# Reading an Antibody Interface on a HicB-like Antitoxin

The surface at issue is a continuous patch on a small, mixed helix-and-strand protein, where an exposed tryptophan and a histidine sit between the face of a helix and a cluster of acidic residues. The protein is the HicB-like antitoxin of toxin-antitoxin system domain-containing protein from Candidatus Curtissbacteria, possibly one domain of it. The binder is an antibody Fv, a heavy and a light variable domain. Nothing here has been made or tested in a laboratory; structures and binding effects alike are computed.

Target sequence: MKFVSDQYTFRVIFESDEGGYHAYVPVLVGCHTWGKTLEEVRENIREAIKSHVGSLIKDGQKVPAEIGFEGLEIFSANELQSPRA

Starting design: VH: QVHLVQSGSELKKPGASVKVSCKASGYPLKFLPVKWVRQAPGQGLEWMGWIVGSSGEPAYAQGFTGRFVFSLDTSVDTAFLEISSLKTEDTGIYYCATPNYTPGPYNPSVYSGMGVWGRGTLVTVSS VL: QSVLTQPPSASGTPGQSVNISCSGSSSNPLDEDVYWYQQLPGTAPKLLIYRNNKRPSGVPDRFSGSKSDTSASLAISGLRSEDEADYYCATWDSSLDATLFGGGTKLTVL

Predicted structure:
């Protein structure tokens, strides 16, 4: 198998779900898991990523890579005051 | 895409036991919770509980803490529901379900709830 | 037992709109997200709406969900004969550590 980089970064989304949390990986379509605690779901999604990537490589497919990064922008309500139409 | 294939119908007498299987394909069961839902004839849906694929730890709803046992065999991606000391009131369709990854019109959402269902296993208990 | 109240039936004619309500109680005031399931006759349930108002891929936009503090509603616009089914709301109950289902609403399209 052949990787195109020494490191891979995957964005993971965690959301509350029925007394626990689910997680998914947007660039790895279908890669998701669930856990009762954040600690558990974090461990589970790392294993799910390894499994998903392993299947891609076994099938001769490229491993998607995230390009760029995300930020959170914080605004006060005053700053978001709508202009008059 | 995960699919759930349930075992076939069962006809049992009161006092017997039954073991319903729910085989996952298309995704490893160890990453999924497996939820169990009962539907008695002509009735609504009833939550029985669930089992977490990663830990194998079950949780049971009230009323299902005695004769009902959830288990997993992740080596063959199969969840099981065993009902012992069957009663006629246990007659119904037993569904397994799990969340699924479903791309939406926006960034994909994972859902959460019961996105994938088995076809159900009819268990009939009669004397 | 159900603690989520749904009307037992609803009806409409093709092309009309219908709303199916789902109400909590004093013991379960709908603090958590609401889900809707469609069950066509003789089939397994299907997820229709998740987390109050979101549609899975493949669910037409004529199905929509909404939620207030104590109730939720499933709206179906442009009714079709294939919408004739049982509809269930569901929510997580953190005190019971369980999912609760509504009693179901049988929708008839006349």

Residues are counted sequentially along each chain as shown, not by an antibody numbering scheme. H: and L: mark the binder's heavy and light chains; a residue without a prefix belongs to the target.

The helix contributes Asn44, Glu47, Ala48 and Ser51. Strands supply Glu15, Ser16, Asp17, His22, Tyr24, His32, Thr33 and Trp34, and loops add Glu18, Gly19, the stretch from Val25 to Cys31, and Lys36. In the starting model, CDR-H1 runs along His32, Thr33 and the helix, CDR-H2 covers Trp34, and CDR-H3 reaches Tyr24, Val29 and His32. The light chain stays near Glu15, Glu18 and Gly19.

Each variant below is compared with the baseline, the best design so far. The opening sentences of each section give enough to attempt a prediction before reading on.

## 1. H:F31I

H:Phe31 sits in CDR-H1. Its ring lies against Glu47, Ala48 and Ser51 on the target's helix, while its backbone hydrogen-bonds to Thr33. The substitution puts a branched aliphatic side chain in place of the ring.

The variant ranks worse, so the starting design remains the baseline. The model finds no placement it trusts for H:Ile31, which means there are no new contacts to read. A plausible reason is that isoleucine, smaller and not aromatic, fills the space beside the helix less well.

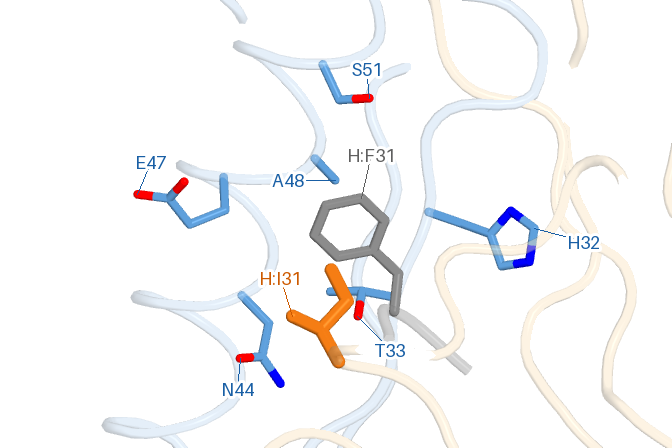
H:F31I beside His32, Thr33, Asn44, Glu47, Ala48 and Ser51, with the old side chain in gray, the new one in orange and the target's residues in blue; the variant is laid onto the earlier design's pose. Only one of the repeated predictions is pictured each time, with dashes for its possible hydrogen bonds; a bond that most other predictions lack is treated as absent in the text.

## 2. H:P99I/L:T99K

These two substitutions share a number but not a chain. H:Pro99, in CDR-H3, makes only slight contact with His32. L:Thr99, in CDR-L3, grazes Glu18.

Predicted binding is stronger, and this variant becomes the baseline. H:Ile99 now rests on Trp34, and L:Lys99 forms a salt bridge with Glu18. Nearby, H:Ser112 gains a hydrogen bond to Asp17 and L:Tyr35 comes to lie on Glu18, although H:Trp50 loses Glu18 and H:Tyr101 loses Val29. Greasy contact with a tryptophan and a positive charge beside a negative one are both sensible gains, but the pair was tried together and the credit can't be divided.

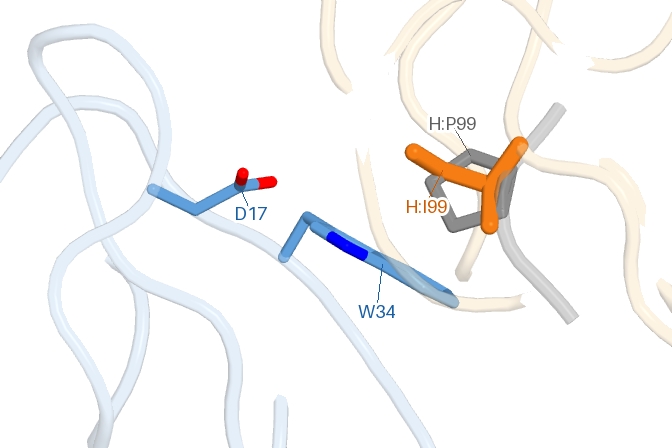
H:P99I in close-up, with Asp17 and Trp34 of the target.

## 3. H:P33I/H:N100S

H:Pro33, in CDR-H1, rests against Trp34. H:Asn100, in CDR-H3, has no lasting contact with the target. The variant replaces the first with isoleucine and the second with the smaller serine.

The calculation favors the change, and the baseline moves to this design. H:Ile33 touches the same Trp34 that proline did, and H:Ser100 is as free of the target as its predecessor. The differences appear elsewhere: H:Trp50 reaches Gly19, H:Tyr101 regains Val29, and the backbone of H:Gly113 hydrogen-bonds to Asp17. The improvement may come through these neighbors, but the contacts at the two substituted positions don't explain it.

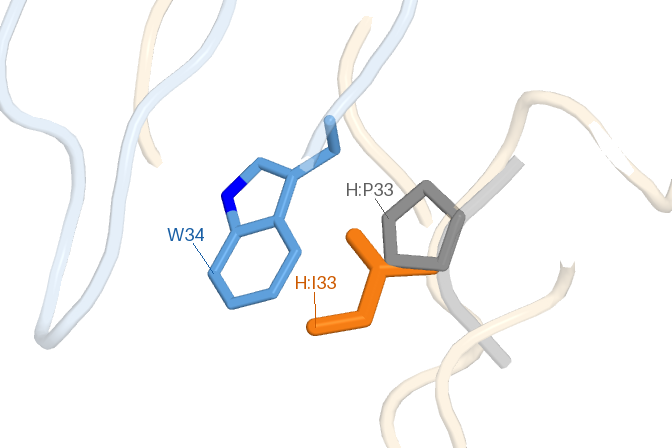
H:P33I in close-up, with Trp34 of the target.

## 4. H:V52A/L:D33Y

H:Val52, in CDR-H2, is another of the residues lying on Trp34. L:Asp33, in CDR-L1, has no steady partner on the target. Here valine shrinks to alanine while the aspartate becomes a large aromatic.

This variant is less likely to bind, by the model, and the baseline is unchanged. H:Ala52 keeps only a faint touch on Trp34, and L:Tyr33 finds no steady contact. H:Phe31 also loses its backbone hydrogen bond with Trp34, H:Trp50 loses Gly19 and H:Val110 loses His32, against one gain, H:Pro103 on Val29. The shorter alanine probably leaves Trp34 less well covered, though the light-chain change can't be ruled out as a contributor.

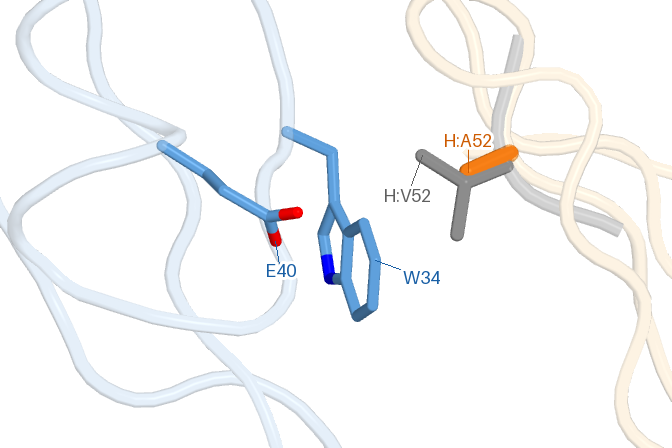
H:V52A in close-up, with Trp34 and Glu40 of the target.

## 5. L:S94D

L:Ser94 belongs to CDR-L3 but has no steady contact with the target. The substitution adds a negative charge there and is made alone.

The ranking is essentially level with the baseline, which stays in place. L:Asp94 has no steady contact either; the only change noted is that H:Phe31 now also touches Thr33. The likely reading is that this position is too far from the target for its charge to matter much.

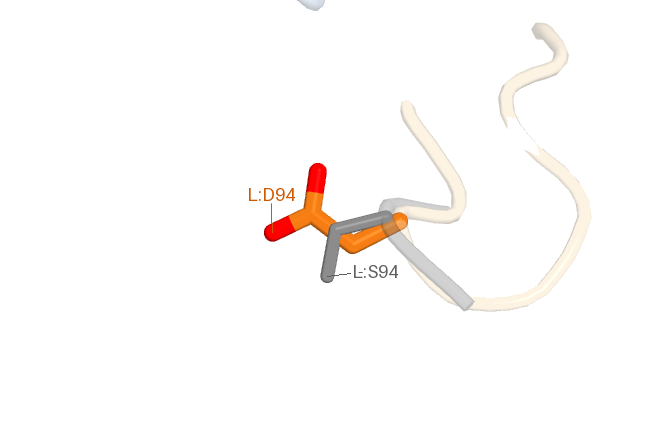
L:S94D in close-up; no target residue is close enough to be drawn.

## 6. H:F31R/H:S55G

H:Phe31 returns, this time exchanged for a long, positively charged side chain. In the baseline its backbone hydrogen-bonds with Thr33 and Trp34 while its ring covers Glu47, Ala48 and Ser51. H:Ser55, in CDR-H2, touches nothing steadily and becomes glycine.

The variant ranks far worse, leaving the baseline as it was. H:Arg31 keeps both backbone hydrogen bonds and touches Thr33 and Ala48, but its contacts with Glu47 and Ser51 are gone. H:Ile99 and H:Val110 both lose His32. Arginine's charge might have been expected to suit Glu47, yet the model shows no such pairing. Losing the aromatic surface against the helix is the likelier cost, with the glycine's share unknown.

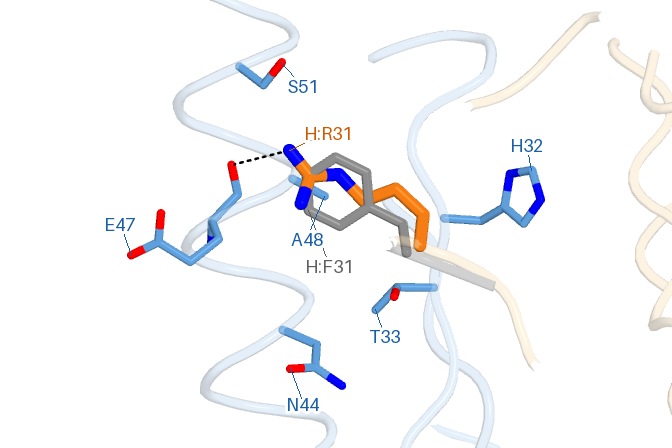
H:F31R in close-up, with His32, Thr33, Asn44, Glu47, Ala48 and Ser51 of the target.

## 7. H:Y27I/H:S54Y

H:Tyr27, at the start of CDR-H1, lies against His32, and its side chain hydrogen-bonds to that residue's backbone. H:Ser54, in CDR-H2, hydrogen-bonds to Asn44 on the helix. One substitution removes a polar group; the other adds a bulky ring.

Predicted binding is much weaker, and the baseline holds. H:Ile27 still touches His32 but can't make the side-chain hydrogen bond. H:Tyr54 spreads over Asn44 and Glu47 in place of serine's hydrogen bond. H:Ile99 shifts from Trp34 to His22, and H:Phe31 loses its backbone bond with Trp34. The lost polar contact at position 27 is a reasonable suspect, but the larger residue at 54 could equally have disturbed the fit.

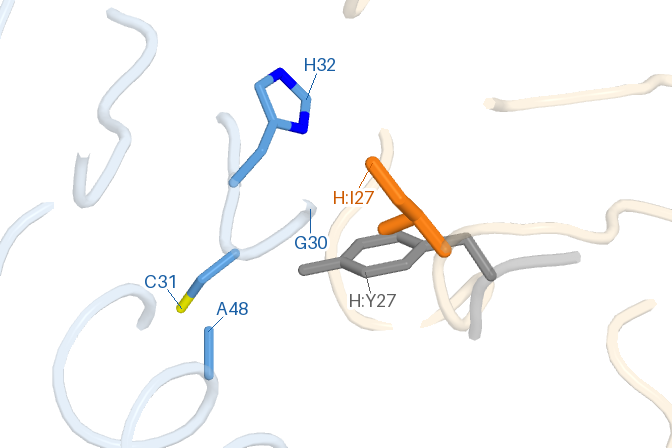
H:Y27I in close-up, with Gly30, Cys31, His32 and Ala48 of the target.

## 8. H:Y27L/H:S109T

The same tyrosine, with its contact and hydrogen bond at His32, is now replaced by leucine. Alongside it, H:Ser109 in CDR-H3, which only grazes Tyr24, becomes threonine.

The calculation strongly disfavors this variant, and the baseline carries on. H:Leu27 moves off His32 to touch Gly30, and H:Thr109 loses even the slight contact with Tyr24. H:Phe31 is disturbed too: its backbone bonds His32 instead of Thr33 and Trp34, and its ring leaves Glu47. As with isoleucine, a purely greasy side chain at position 27 can't supply the hydrogen bond, which may be part of the cost. The threonine remains a second possible cause.

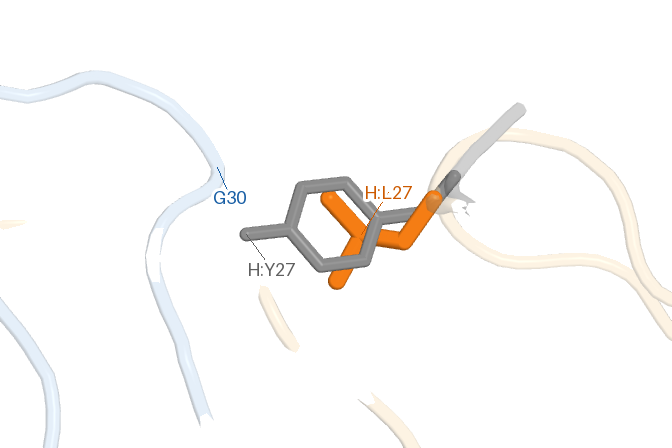
H:Y27L in close-up, with Gly30 of the target and the old binder laid onto the new pose.

## 9. H:G104D/L:D33Y

H:Gly104, in CDR-H3, makes no steady contact with the target, and neither does L:Asp33 in CDR-L1. The first gains a negative charge; the second gives one up for an aromatic ring, a substitution already met in section 4 with a different partner.

The variant ranks better and becomes the baseline. The contacts say little about why. H:Asp104 still has no steady partner, L:Tyr33 only skims Ser16, and H:Val110 actually loses His32. The improvement is therefore unexplained, and neither substitution can be singled out.

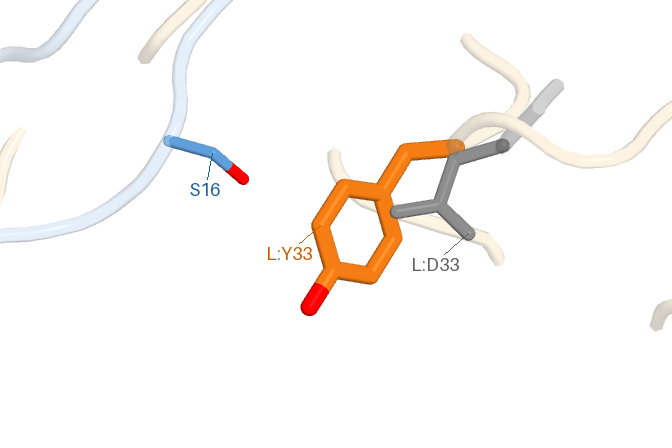
L:D33Y in close-up, with Ser16 of the target.

## 10. H:I99E/L:Y35D

H:Ile99, in CDR-H3, lies on both His32 and Trp34. L:Tyr35, in CDR-L1, rests on Glu18. Both become acidic.

This variant is far less likely to bind, by the model, so the baseline stays. H:Glu99 gains a hydrogen bond and contact with His22 but sits close to the like-charged Asp17, and L:Asp35 ends up near Glu18. The backbone hydrogen bond from H:Gly113 to Asp17 disappears as well. Repulsion between negative charges is the likely reason, together with the loss of greasy contact on Trp34.

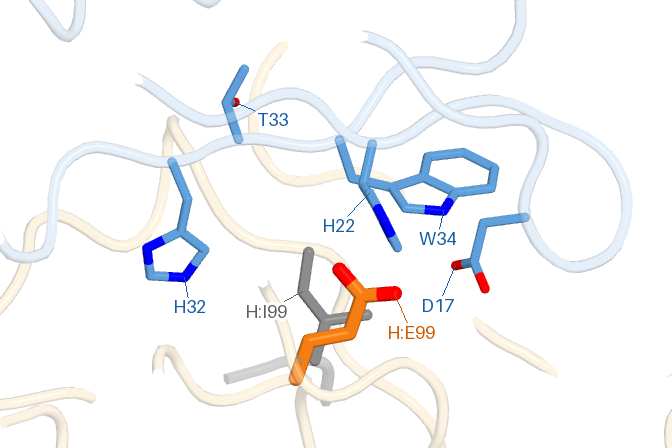
H:I99E in close-up, with Asp17, His22, His32, Thr33 and Trp34 of the target.

## 11. H:F31D/L:Y33L

H:Phe31 still covers Thr33 and the helix residues Glu47, Ala48 and Ser51, with backbone hydrogen bonds to Thr33 and Trp34. Aspartate takes its place, while L:Tyr33, which only skims Ser16, becomes leucine.

Ranked far below the baseline, the variant is not carried forward. The model offers no trustworthy placement for either new residue, so the contacts are silent. Aspartate is small, charged and not aromatic, a poor likely substitute for phenylalanine beside a helix that carries Glu47. What the leucine adds to the loss is unknown.

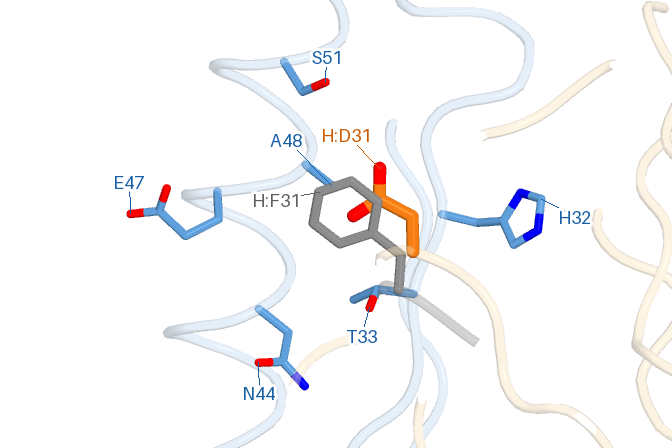
H:F31D in close-up, with His32, Thr33, Asn44, Glu47, Ala48 and Ser51 of the target.

## 12. H:V34I

H:Val34 lies in CDR-H1 between two residues that face the target, yet has no steady contact of its own. The substitution lengthens it slightly and keeps it greasy.

The calculation sees no real difference, and the baseline remains. H:Ile34 also stays clear of the target, and no contact changes elsewhere. A small, conservative change away from the interface probably has little to act on.

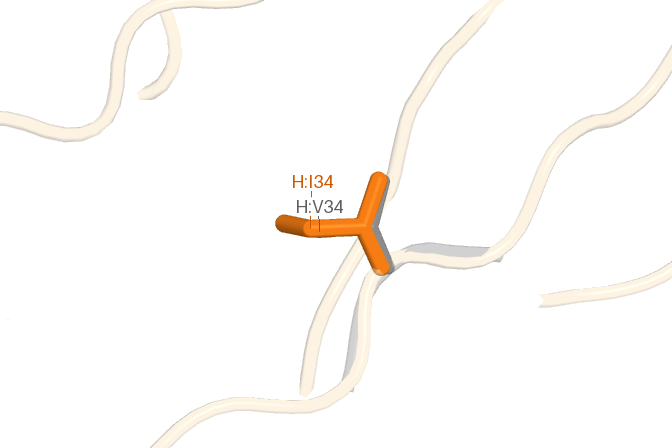
H:V34I in close-up; no target residue is close enough to be drawn.

## 13. H:I99Y/H:G113E

H:Ile99 again starts from its place on His32 and Trp34, now giving way to a large aromatic with a polar end. H:Gly113, also in CDR-H3, hydrogen-bonds to Asp17 through its backbone and becomes glutamate.

Predicted binding is much weaker, and the baseline is kept. H:Tyr99 holds on to Trp34 and gains a hydrogen bond to Glu18, but loses His32. H:Glu113 gives up the bond to Asp17 and places a like charge near it. H:Tyr101 moves as well, leaving Val29 and Gly30 for His22. Charge repulsion at Asp17 is a likely contributor, but the bulkier residue at 99 may matter too.

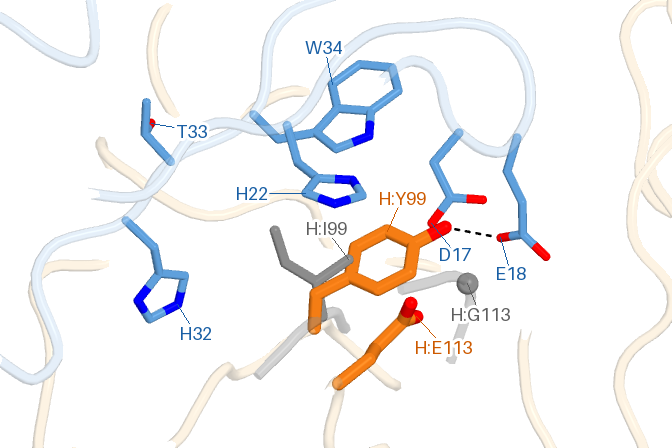
H:I99Y/H:G113E in close-up, with Asp17, Glu18, His22, His32, Thr33 and Trp34 of the target.

## 14. H:Y101S/L:K99M

H:Tyr101, in CDR-H3, covers more of the target than most binder residues, touching Tyr24, Val29, Gly30, Cys31 and His32. L:Lys99 forms its salt bridge with Glu18. Serine replaces the first and uncharged methionine the second.

The variant ranks worse, and the baseline stands. H:Ser101 reaches only Gly30 and His32, while L:Met99 still touches Glu18 but has no charge to pair with it. L:Tyr35 also leaves Glu18. Less buried surface and a missing salt bridge both fit the result, and the two can't be weighed separately.

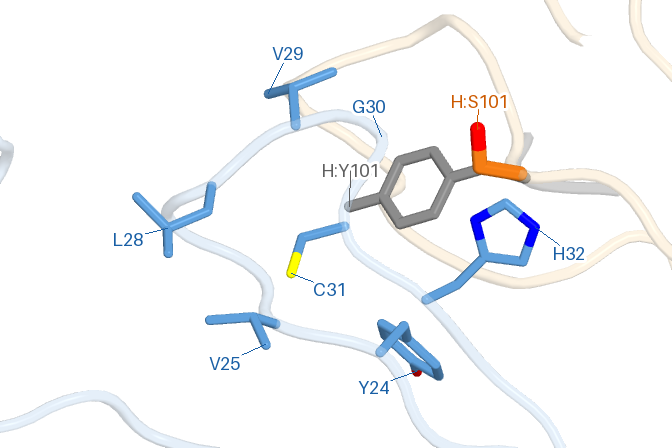
H:Y101S in close-up, with Tyr24, Val25, Leu28, Val29, Gly30, Cys31 and His32 of the target.

## 15. H:I33L/L:D97F

H:Ile33, in CDR-H1, lies on Trp34. L:Asp97, in CDR-L3, forms a salt bridge with Lys36. The variant pairs a subtle change of shape with the swap of a charge for a ring.

The model places this far behind the baseline, which does not change. H:Leu33 still touches Trp34, but H:Ile99 no longer does, and H:Phe31 loses its backbone bond there. L:Phe97 merely grazes Gly19, while H:Glu57 takes over the salt bridge with Lys36. Leucine's different shape may disturb the grouping over Trp34, though the pair leaves that uncertain.

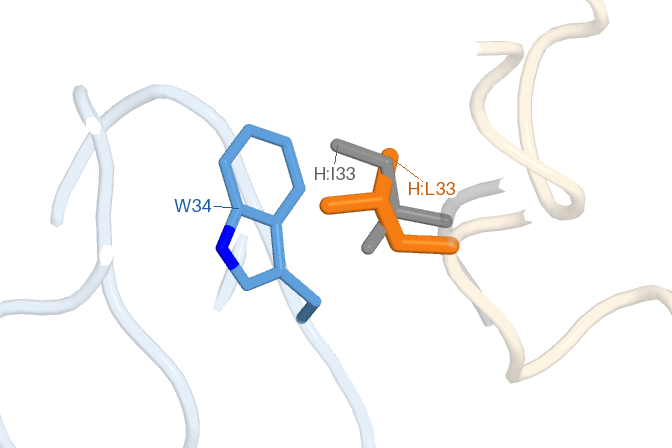
H:I33L in close-up, with Trp34 of the target.

## 16. H:Y27Q

H:Tyr27 comes up once more, in contact with His32 and hydrogen-bonded to its backbone. Glutamine is smaller and not aromatic, but it is polar, and this time the substitution stands alone.

The variant is more likely to bind, by the model, and becomes the baseline. H:Gln27 keeps both the contact and the side-chain hydrogen bond. H:Leu32 now touches His32, H:Trp50 reaches Glu18, and the side chain of H:Tyr101 bonds to the backbone of Val25; H:Ser112 loses Asp17. The result suggests that this position needs a polar group more than a ring.

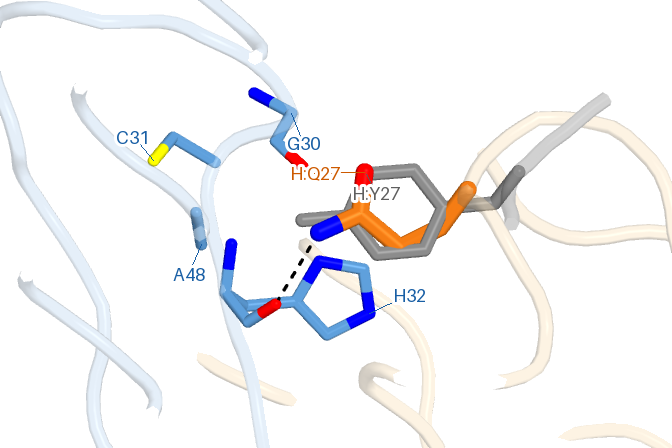
H:Y27Q in close-up, with Gly30, Cys31, His32 and Ala48 of the target.

## 17. L:D97Y

L:Asp97 and its salt bridge with Lys36 are tested again, now without a second substitution. Tyrosine removes the charge and adds a ring.

The ranking is about the same, and the baseline is retained. L:Tyr97 has only light contact with Gly19 and Lys36, but H:Glu57 forms a salt bridge with Lys36 instead. That replacement probably offsets the loss.

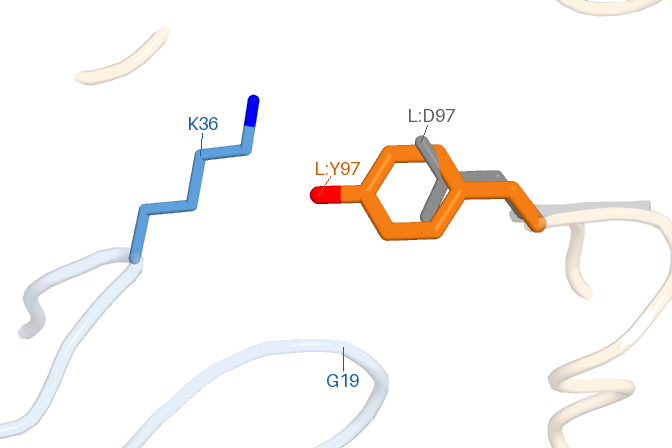
L:D97Y in close-up, with Gly19 and Lys36 of the target.

## 18. H:I99V/H:S112E

H:Ile99 keeps its place over His32 and Trp34, and the substitution trims it to valine. H:Ser112, also in CDR-H3, lightly touches Asp17 and His22 and becomes glutamate.

The calculation disfavors the variant by a wide margin, so the baseline stands. H:Val99 grazes His32 and no longer covers Trp34, and H:Glu112 has no steady contact. H:Tyr101 loses its side-chain bonds to the backbones of Val25 and Pro26. The shorter side chain and the new negative charge in an acidic neighborhood are both plausible causes.

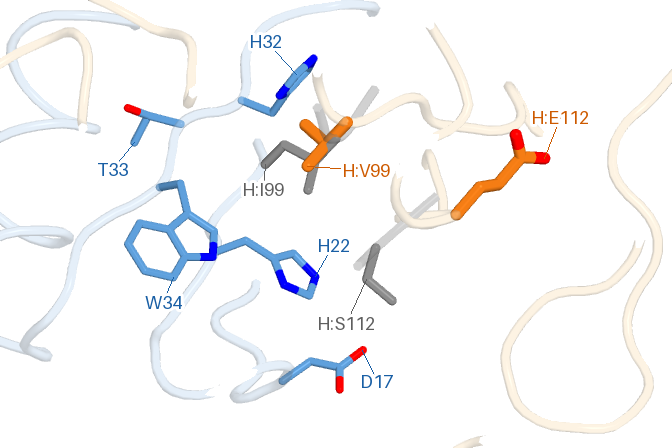
H:I99V/H:S112E in close-up, with Asp17, His22, His32, Thr33 and Trp34 of the target.

## The best design and what the target wants

The best design is the variant from section 16. It differs from the start by H:Y27Q, H:P33I, H:P99I, H:N100S, H:G104D, L:D33Y and L:T99K, and is predicted to bind far better than the starting design.

Final design: VH: QVHLVQSGSELKKPGASVKVSCKASGQPLKFLIVKWVRQAPGQGLEWMGWIVGSSGEPAYAQGFTGRFVFSLDTSVDTAFLEISSLKTEDTGIYYCATISYTPDPYNPSVYSGMGVWGRGTLVTVSS VL: QSVLTQPPSASGTPGQSVNISCSGSSSNPLDEYVYWYQQLPGTAPKLLIYRNNKRPSGVPDRFSGSKSDTSASLAISGLRSEDEADYYCATWDSSLDAKLFGGGTKLTVL

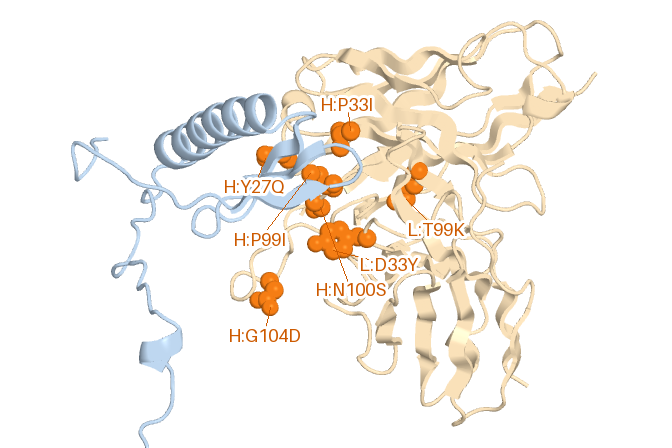
The whole final complex, with the target in pale blue, the binder in pale orange and the side chains that differ from the start as orange spheres.

The predictions favor a binder that covers Trp34 with compact, greasy side chains. Isoleucine at H:33 and H:99 and valine at H:52 fill that role in the best design. Alternatives at these positions rank lower, but every one was tried alongside another change, so the preference for these exact shapes is only suggested.

Beside the helix, the predictions favor phenylalanine at H:31. Isoleucine alone ranks worse there, and arginine and aspartate, each with a partner, rank far worse. At H:27 a side chain that can hydrogen-bond to the backbone of His32 is favored: glutamine improves on tyrosine by itself, whereas the variants with isoleucine or leucine fall well behind. A large aromatic at H:101 seems useful for reaching the loop from Val25 to Cys31, with the caveat that its one replacement was paired.

Around Asp17 and Glu18, the predictions favor positive charge, as L:Lys99 provides, and disfavor acids. Variants placing glutamate at H:99, H:112 or H:113, or aspartate at L:35, all rank far worse, though none isolates the charge. Position L:97 is more forgiving, since tyrosine does about as well as aspartate there. L:94 and H:34, which have no steady contact with the target, tolerate the single changes tried, so they offer little leverage on this surface.